Editing a minibinder against a putative pterin-4-alpha-carbinolamine dehydratase

The target is a putative pterin-4-alpha-carbinolamine dehydratase from Gammaproteobacteria.

Target sequence: MENLKATDNQLLEFIAENQLWSLQENKLHREFVFSDFVTAFGFMAQAALIAERSNHHPEWFNVYKKVVVNLTTHEVGGISNKDFKLAKEMDKIADHIM

Starting binder: MTEEERDRKIAEEIKEKLRDVFGDKAEVKIEGNNLFYRFKSKKFERVDIYILVKGGKIYLVLFEDGRQILAEKLKSEEKAIEGVKKLIEKYLQ

A model of the two together, with the target as the first chain:
Amino acid sequence: MENLKATDNQLLEFIAENQLWSLQENKLHREFVFSDFVTAFGFMAQAALIAERSNHHPEWFNVYKKVVVNLTTHEVGGISNKDFKLAKEMDKIADHIM
Amino acid sequence: MTEEERDRKIAEEIKEKLRDVFGDKAEVKIEGNNLFYRFKSKKFERVDIYILVKGGKIYLVLFEDGRQILAEKLKSEEKAIEGVKKLIEKYLQ
């Protein structure tokens, strides 16, 4: 069930395998830096489509080339498989654009 | 040998070689192929060293008082043991 809070082991395995993400304040954190503002916005637009289809949305902000992302699942008070899935989708979008 | 059996053998070898390194200085928890070491240092109330083995790959994750300090893919079992020894010297010096 994707709505379950991740165990410590699940979190550690994710971080070990996805080292551009880190745990910060009980959220998955990554800063994306793109070549220009339009590319950063394009990343956010594509990520927004994925987020809306899965009904799971990031906490994020953009300054120029940078997009700072924090993922958490409020209904479980922590990180869940929904956050892991969205993080991987964001990485996929970024890899394609970059 | 299956990938899971290979991972378990790697984890077991690391666990045995680190047993003498930690002695009684750390609380040890083992879950599948993952090794969890926790101890107190002079500067930090809780240092966590995690060694994870998955798909033949070895990862080290370090926390200081719940804050992630590093996550690193290690080149070999020998590098994992060497890395942990260096960390223990750093924290328990």
């Amino acid at each position: 069930m994707e709505n379950l809070k991740a165990t410590d082991n699940q979190l550690l395995e994710f971080i070990a395998e996805n080292q551009l993400w880190s745990l910060q304040e009980n959220k998955l954190h990554r800063e994306f830096v793109f070549s220009d503002f339009v590319t950063a916005f394009g990343f956010m637009a594509q990520a927004a489509l994925i987020a809306e289809r899965s009904n799971h949305h990031p906490e994020w902000f953009n300054v120029y080339k940078k997009v700072v992302v924090n993922l958490t699942t409020h209904e479980v008070g922590g990180i869940s498989n929904k956050d892991f899935k969205l993080a991987k989708e964001m990485d996929k979008i970024a890899d394609h654009i970059m | 040998m299956t990938e899971e059996e290979r991972d378990r053998k790697i984890a077991e070898e690391i666990k045995e070689k680190l047993r003498d390194v930690f002695g009684d200085k750390a609380e040890v928890k083992i879950e599948g192929n993952n090794l969890f070491y926790r101890f107190k240092s002079k500067k930090f109330e809780r240092v966590d060293i995690y060694i994870l083995v998955k798909g033949g790959k070895i990862y080290l994750v370090l926390f200081e008082d719940g804050r992630q300090i590093l996550a690193e893919k290690l080149k070999s079992e020998e590098k994992a043991i060497e890395g942990v020894k260096k960390l223990i010297e750093k924290y328990l010096q």

Every structure described here, and every rise, fall or lack of change in binding, is a computational estimate rather than a measurement.

Round 1. Say we engineer p.Asn34Glu, p.Lys54Pro and p.Glu72Tyr into the binder. Gain, loss, or no real change in predicted binding? Prediction: Loss. Neither the starting binder nor this variant docks convincingly, so contacts cannot explain it. All three sites lie in strands, which proline generally disrupts. The starting design remains the incumbent, the best so far.

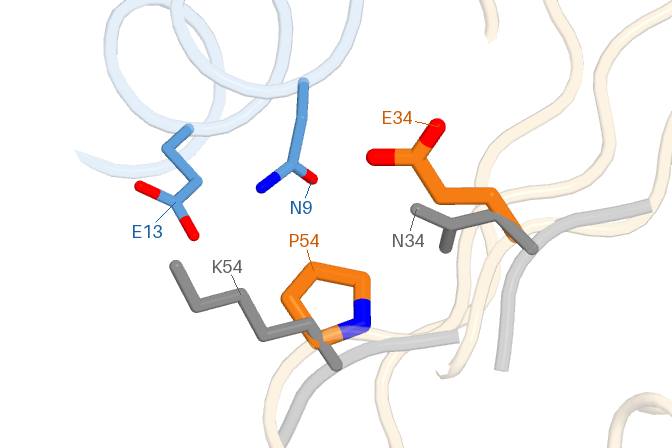
Edits p.Lys54Pro and p.Asn34Glu near target Asn9 and Glu13, with the old binder overlaid on the new pose, old side chains gray, new ones orange and target residues blue. Throughout, dashed lines are the polar contacts of just the one model drawn; the text counts only contacts that most of the models share.

Round 2. How do p.Asn34Leu, p.Phe63Val and p.Ala71Thr change modelled binding? Prediction: They erode it. These edits, in binder strands 2, 4 and 5, also leave the docking uncertain, and none can be singled out. All are dropped.

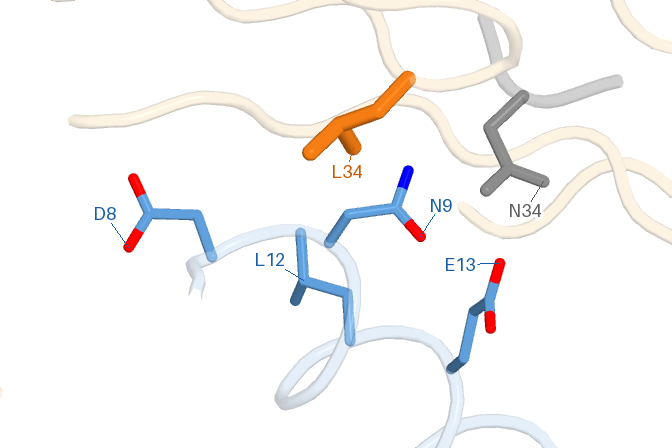
Edit p.Asn34Leu with target Asp8, Asn9, Leu12 and Glu13.

Round 3. Does p.Phe63Met raise, lower or preserve computed binding? Prediction: Raises it greatly. A credible complex appears, with the binder's Met63, in strand 4, resting against target Leu23. A flexible hydrophobic side chain may fit here more easily than a rigid ring, at least among its present neighbours. This variant becomes the incumbent.

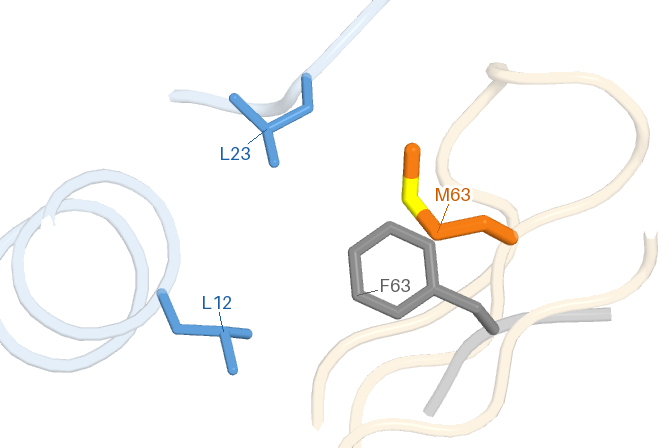
Edit p.Phe63Met with target Leu12 and Leu23.

Round 4. Is p.Tyr37Phe expected to be deleterious to binding? Prediction: Yes, severely. The binder's Tyr37, in strand 2, makes no consistent contact with the target, yet without its hydroxyl the docking becomes unreliable. The cause may lie within the binder's own fold. Tyr37 stays.

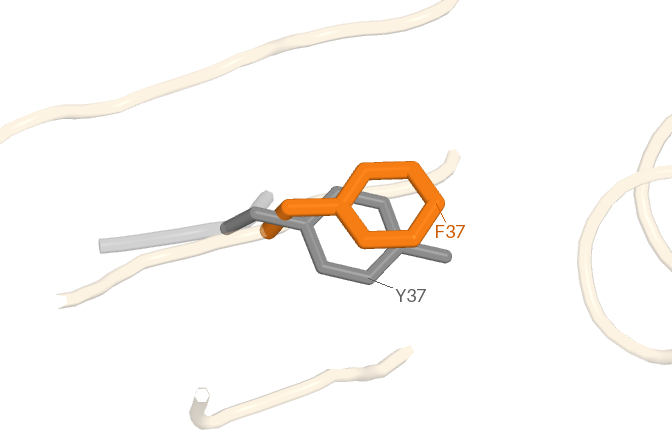
Edit p.Tyr37Phe, with no target residue close enough to draw.

Round 5. Suppose the binder carries p.Glu72Met. Does predicted binding gain, lose or hold? Prediction: It loses. The binder's Glu72, in strand 5, only grazes target Gln19, and methionine finds no lasting partner. So faint a contact hardly explains the result. The incumbent stands.

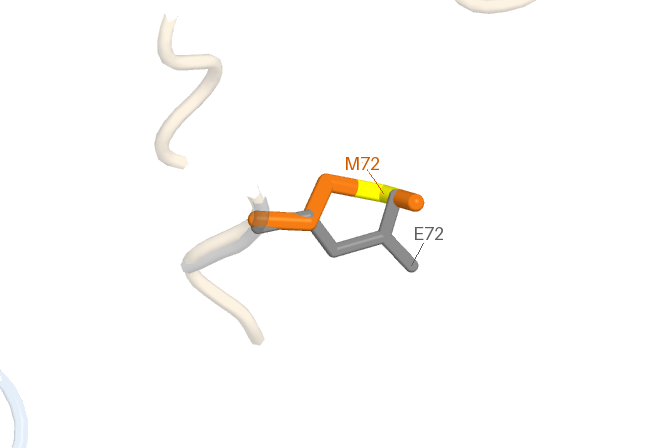
Edit p.Glu72Met, with no target residue within drawing range.

Round 6. What do p.Val61Ile and p.Gly66Asn do to modelled binding? Prediction: They boost it. In binder strand 4, the longer Ile61 keeps valine's contact with target Leu12 and also reaches Ile15. Loop residue Asn66 retains the backbone hydrogen bond to target Glu25 and adds a hydrogen bond to Asn26. Nearby, binder Arg67 gains a salt bridge to target Glu25, and binder Gln68 a backbone hydrogen bond to Gln24. Either edit could be responsible, and both are kept.

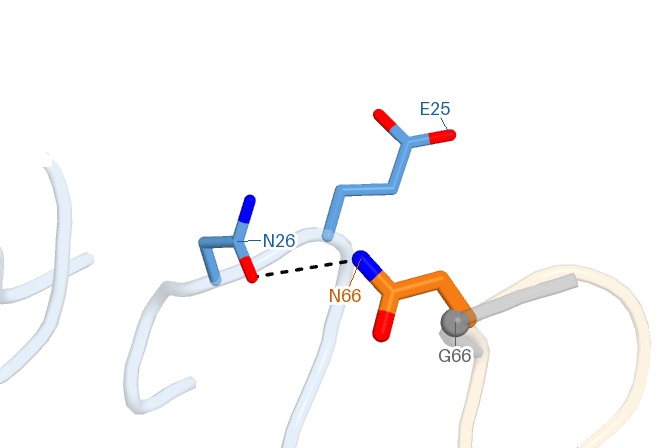
Edit p.Gly66Asn with target Glu25 and Asn26.

Round 7. Do the reversions p.Met63Phe and p.Asn66Gly raise, lower or preserve computed binding? Prediction: They lower it sharply. Binder Phe63 touches target Leu12 as well as Leu23, but Gly66 lets go of target Glu25 and Asn26, and binder Phe36 leaves Asp8 and Leu12. A loosened loop is one plausible cause, though the edits are not separated. Both are discarded.

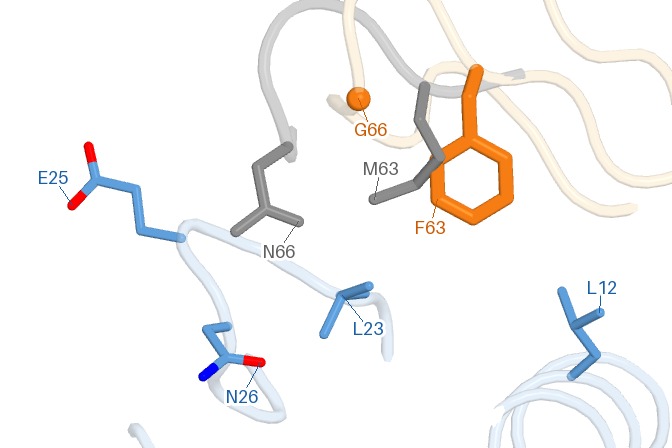
Edits p.Asn66Gly and p.Met63Phe with target Leu12, Leu23, Glu25 and Asn26.

Round 8. Is p.Lys54Tyr predicted to harm binding? Prediction: Yes, badly. The binder's Lys54, in strand 3, forms salt bridges with Glu13 and Glu17 on the target helix. With neutral tyrosine there, no dependable pose emerges, suggesting that this incumbent relies on the charge pairing. Lys54 is retained.

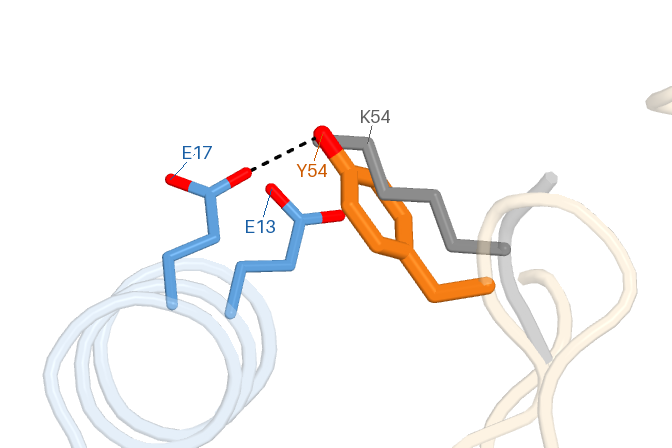
Edit p.Lys54Tyr with target Glu13 and Glu17.

Round 9. Say we introduce p.Gln68Leu and p.Ala71Val. Gain, loss, or no real change in modelled binding? Prediction: A large loss. In the incumbent's strand 5, Gln68 lies against target Ser22 and Leu23, pairs backbones with Leu23, and makes further hydrogen bonds to Leu23 and Gln24. Binder Ala71 just brushes target Ile15 and Gln19. The variant has no trustworthy pose. Leucine's side chain cannot hydrogen-bond as glutamine's does, which may matter, but valine could share the blame. Neither is kept.

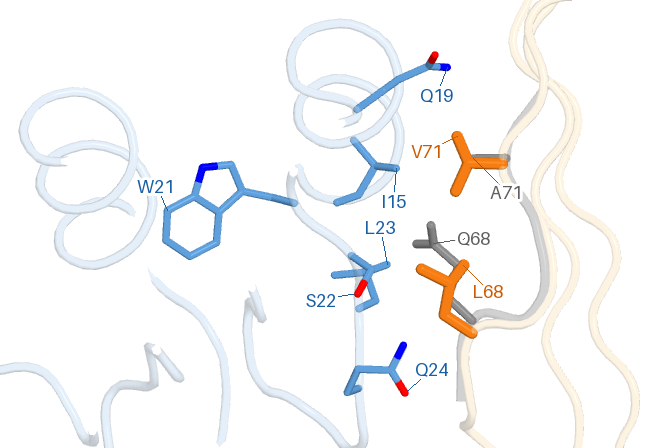
Edits p.Gln68Leu and p.Ala71Val overlaid on the earlier design's pose, with target Ile15, Gln19 and Trp21 through Gln24.

Round 10. In brief, how does p.Asn34Ser change computed binding? Prediction: It boosts it. In binder strand 2, serine hydrogen-bonds to target Asn9 just as asparagine does. Its smaller size may let the surfaces settle differently: binder Lys54 now leans on target Glu13, although Ile61 slips off target Ile15 and binder Glu31 comes near the like-charged target Asp8. These mixed shifts do not fully explain the gain. Ser34 joins the incumbent.

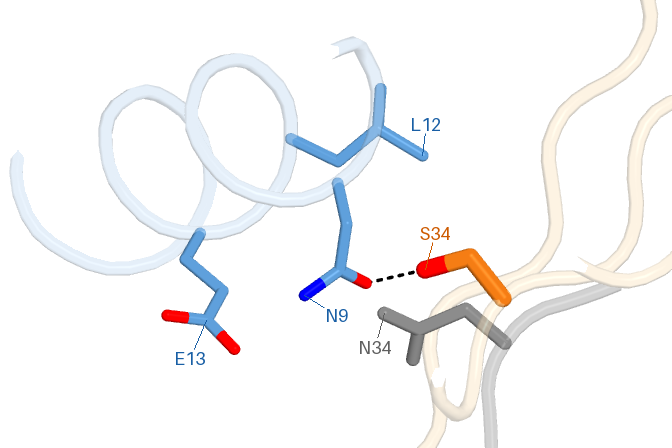
Edit p.Asn34Ser with target Asn9, Leu12 and Glu13.

Round 11. Is binding expected to rise, fall or hold with p.Glu31Lys and p.Arg67Gln? Prediction: It falls. In binder strand 1, Lys31 replaces the repulsion from target Asp8 with a salt bridge and gains a backbone hydrogen bond with Asn9, but binder Lys29 loses its own bridge to Asp8. In strand 5, Gln67 touches target Gln24 and Glu25, offering Glu25 only a hydrogen bond where arginine made a salt bridge. The new charge pair may merely displace an old one while another is given up. The incumbent stays.

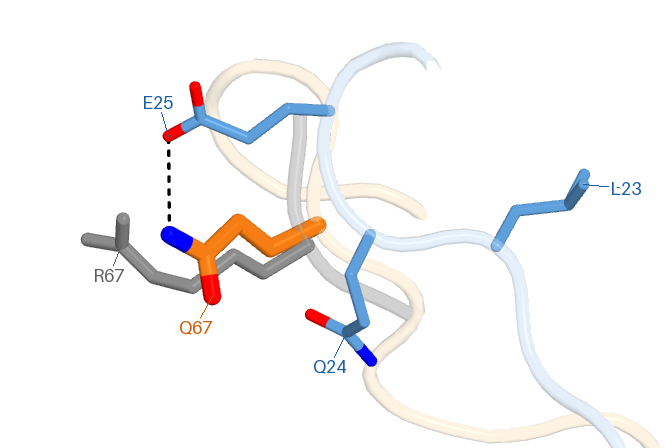
Edit p.Arg67Gln with target Leu23, Gln24 and Glu25.

Round 12. With Ser34 in place, is p.Lys54Tyr deleterious to predicted binding? Prediction: Yes, deleterious. This time the complex holds. Binder Tyr54 lies across target Glu13 and Glu17 and hydrogen-bonds to Glu17, while binder Glu31 bonds to the backbone of Asp8. These contacts apparently do not repay the lost salt bridges, and Lys54 remains.

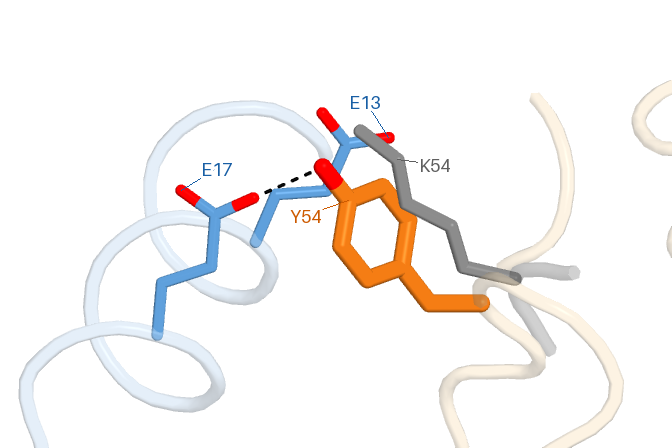
Edit p.Lys54Tyr in the Ser34 binder, with target Glu13 and Glu17.

Round 13. Say we combine p.Lys54Ala, p.Ile61Thr and p.Asn66Ser. Gain, loss, or no real change in computed binding? Prediction: A heavy loss. The binder no longer settles convincingly on the target. The edits remove the charge facing target Glu13 and Glu17, put a polar group by Leu12, and shorten the side chain that reaches Asn26. Any of these could contribute, and all are rejected.

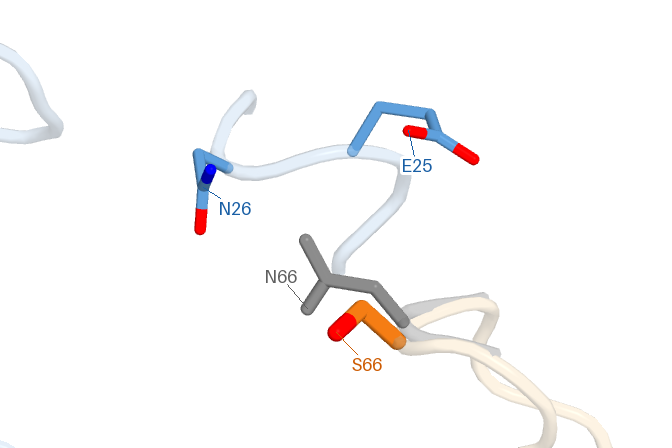
Edit p.Asn66Ser overlaid on the earlier design's pose, with target Glu25 and Asn26.

Round 14. How do p.Gly55Lys and p.Ala71Leu alter modelled binding? Prediction: They boost it. Binder Leu71 packs against target Ile15 and Gln19, which alanine scarcely reaches. Loop residue Lys55 has no regular partner, though it adds positive charge beside an acidic helix. Binder Ile61 regains target Ile15 and Asn33 bonds to Glu13, while Lys29 loses target Asp8 and Phe36 loses Leu12. Fuller packing is a likely explanation, but leucine is not tested alone. Both edits enter the incumbent.

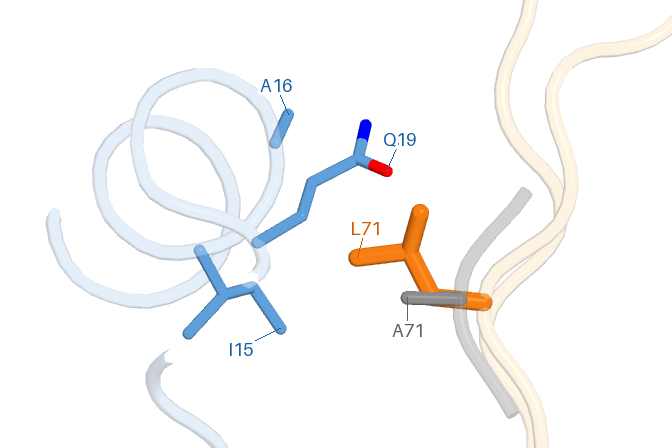
Edit p.Ala71Leu with target Ile15, Ala16 and Gln19.

Round 15. Do p.Tyr50Leu and p.Leu71Phe raise, lower or preserve predicted binding? Prediction: They lower it greatly. Binder Leu50, in strand 3, still meets target Leu12, and Phe71 adds Ala16 to leucine's contacts. Binder Lys29, Glu31 and Phe36 gain contacts too, but Asn33 loses its hydrogen bonds to target Asn9 and Glu13, and Ile61 leaves Leu12. The bulkier ring may shift the binder along the helix, though either edit could be the cause. Neither is carried forward.

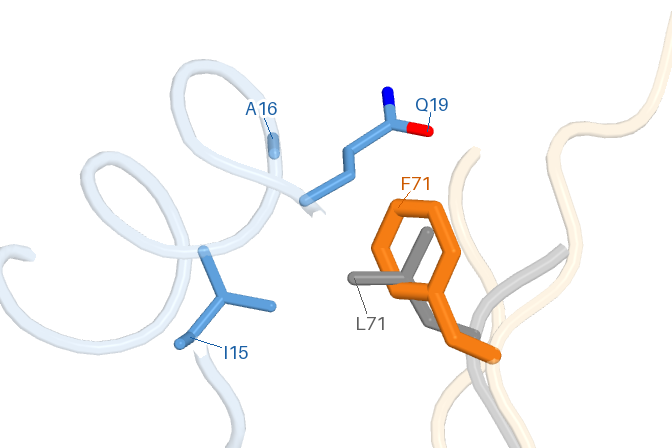
Edit p.Leu71Phe with target Ile15, Ala16 and Gln19.

Round 16. Is p.Arg67Tyr computed to be deleterious to binding? Prediction: Yes. Binder Tyr67 rests on target Gln24 and Glu25 but cannot form arginine's salt bridge with Glu25. Together with round 11, this suggests that positive charge is worth more here than extra surface contact. Arg67 stays.

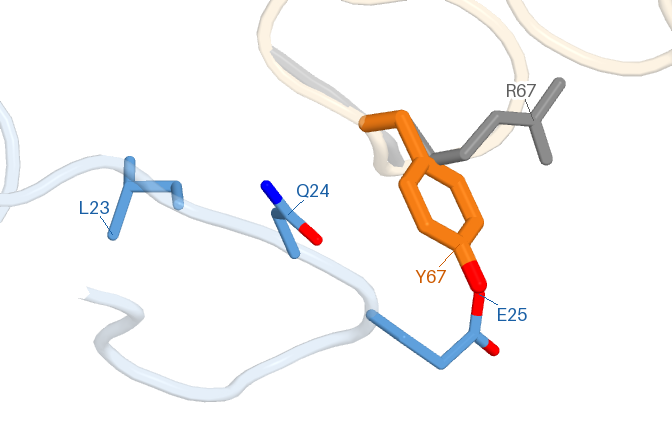
Edit p.Arg67Tyr with target Leu23, Gln24 and Glu25.

Round 17. Suppose we make p.Phe36Val and p.Tyr50Ile. Gain, loss, or no real change in predicted binding? Prediction: No real change. In binder strand 2, Val36 gives up phenylalanine's contact with target Asp8. Binder Ile50 covers target Leu12 as tyrosine does, and Met63 drifts off Leu23. Neither ring seems essential, at least when both are replaced together. The incumbent is unchanged.

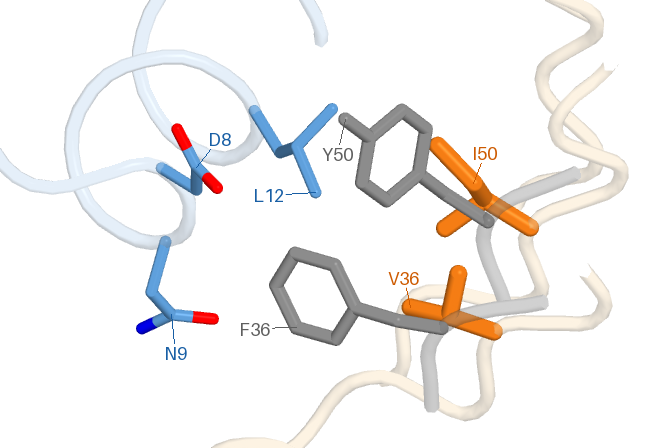
Edits p.Tyr50Ile and p.Phe36Val with target Asp8, Asn9 and Leu12.

Round 18. What does p.Leu52Arg do to modelled binding? Prediction: It erodes it severely. In binder strand 3, Arg52 keeps leucine's contacts with target Leu12 and Glu13 and adds salt bridges to Glu13 and Glu17. Binder Glu31 and Phe36 shift onto target Asn9, but Asn33 loses its hydrogen bonds to Asn9 and Glu13. Fitting a long, charged side chain beside hydrophobic Leu12 probably costs more than the bridges return. Leu52 is retained.

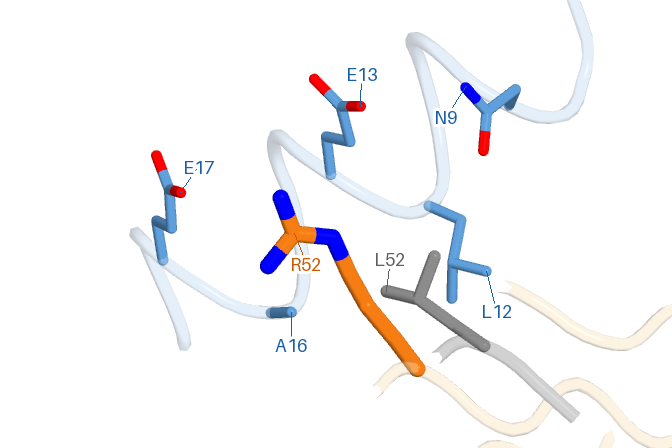
Edit p.Leu52Arg with target Asn9, Leu12, Glu13, Ala16 and Glu17.

Round 19. Do p.Glu31Asp, p.Lys54Tyr and p.Met63Phe raise, lower or preserve computed binding? Prediction: They raise it. The binder's shorter Asp31 escapes the repulsion from target Asp8 and makes a backbone hydrogen bond with Asn9. Binder Phe63 spans target Leu12 and Leu23, although Gln68 no longer packs against Leu23. Binder Tyr54 gives up the salt bridge to target Glu13 and lies over Glu13 and Glu17, while Lys55 now bridges to Glu17. That neighbouring charge, absent in rounds 8 and 12, may be why tyrosine is now acceptable. No edit can be credited alone, and all three are kept.

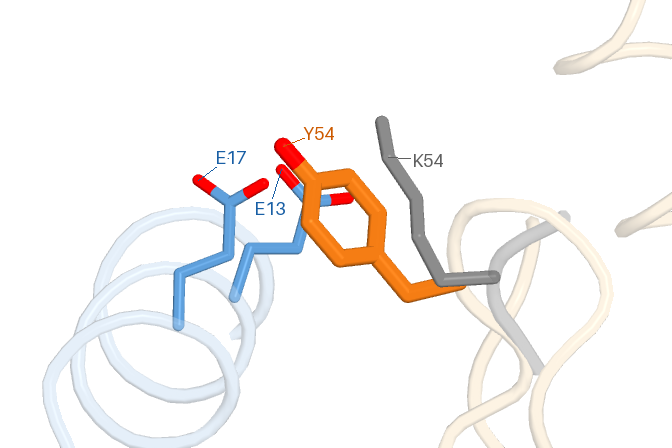
Edit p.Lys54Tyr in the Lys55 binder, with target Glu13 and Glu17.

The round 19 design is the best overall, with a confidently modelled interface and far better predicted binding than the start. It carries p.Glu31Asp, p.Asn34Ser, p.Lys54Tyr, p.Gly55Lys, p.Val61Ile, p.Gly66Asn and p.Ala71Leu, with position 63 back to phenylalanine.

Final binder: MTEEERDRKIAEEIKEKLRDVFGDKAEVKIDGNSLFYRFKSKKFERVDIYILVYKGKIYLILFEDNRQILLEKLKSEEKAIEGVKKLIEKYLQ

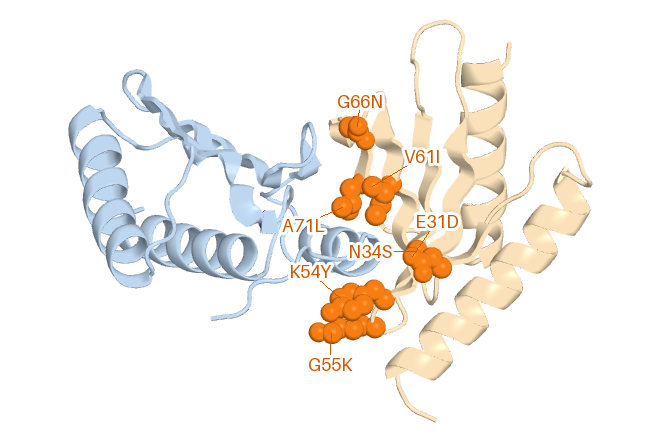
The whole final complex, with the target pale blue, the binder pale orange and side chains that differ from the start as orange spheres.

What does this target want from a binder? The predictions favor a hydrophobic sheet face over target Leu12, Ile15, Ala16 and Leu23. Binder Tyr50, Leu52, Tyr59, Ile61 and Leu71 supply it, along with methionine or phenylalanine at 63, depending on the surrounding sequence.

Around that core, they favor short polar side chains at binder positions 31, 33 and 34 near target Asn9, and a lysine at 54 or 55 facing the acidic Glu13 and Glu17. At the other edge, they favor binder Asn66 and Gln68 hydrogen-bonding along target Leu23 to Glu25. Arginine is preferred at 67, although its salt bridge does not appear in the final model.

The predictions argue against arginine at binder position 52, removing Lys54 without a lysine beside it, and replacing Arg67 with a neutral residue or Glu72 with methionine. They also argue against removing the hydroxyl of Tyr37, even though it lies outside the interface. Leucine at 68, threonine at 61 and phenylalanine at 71 are suspect, but each appears only alongside other edits.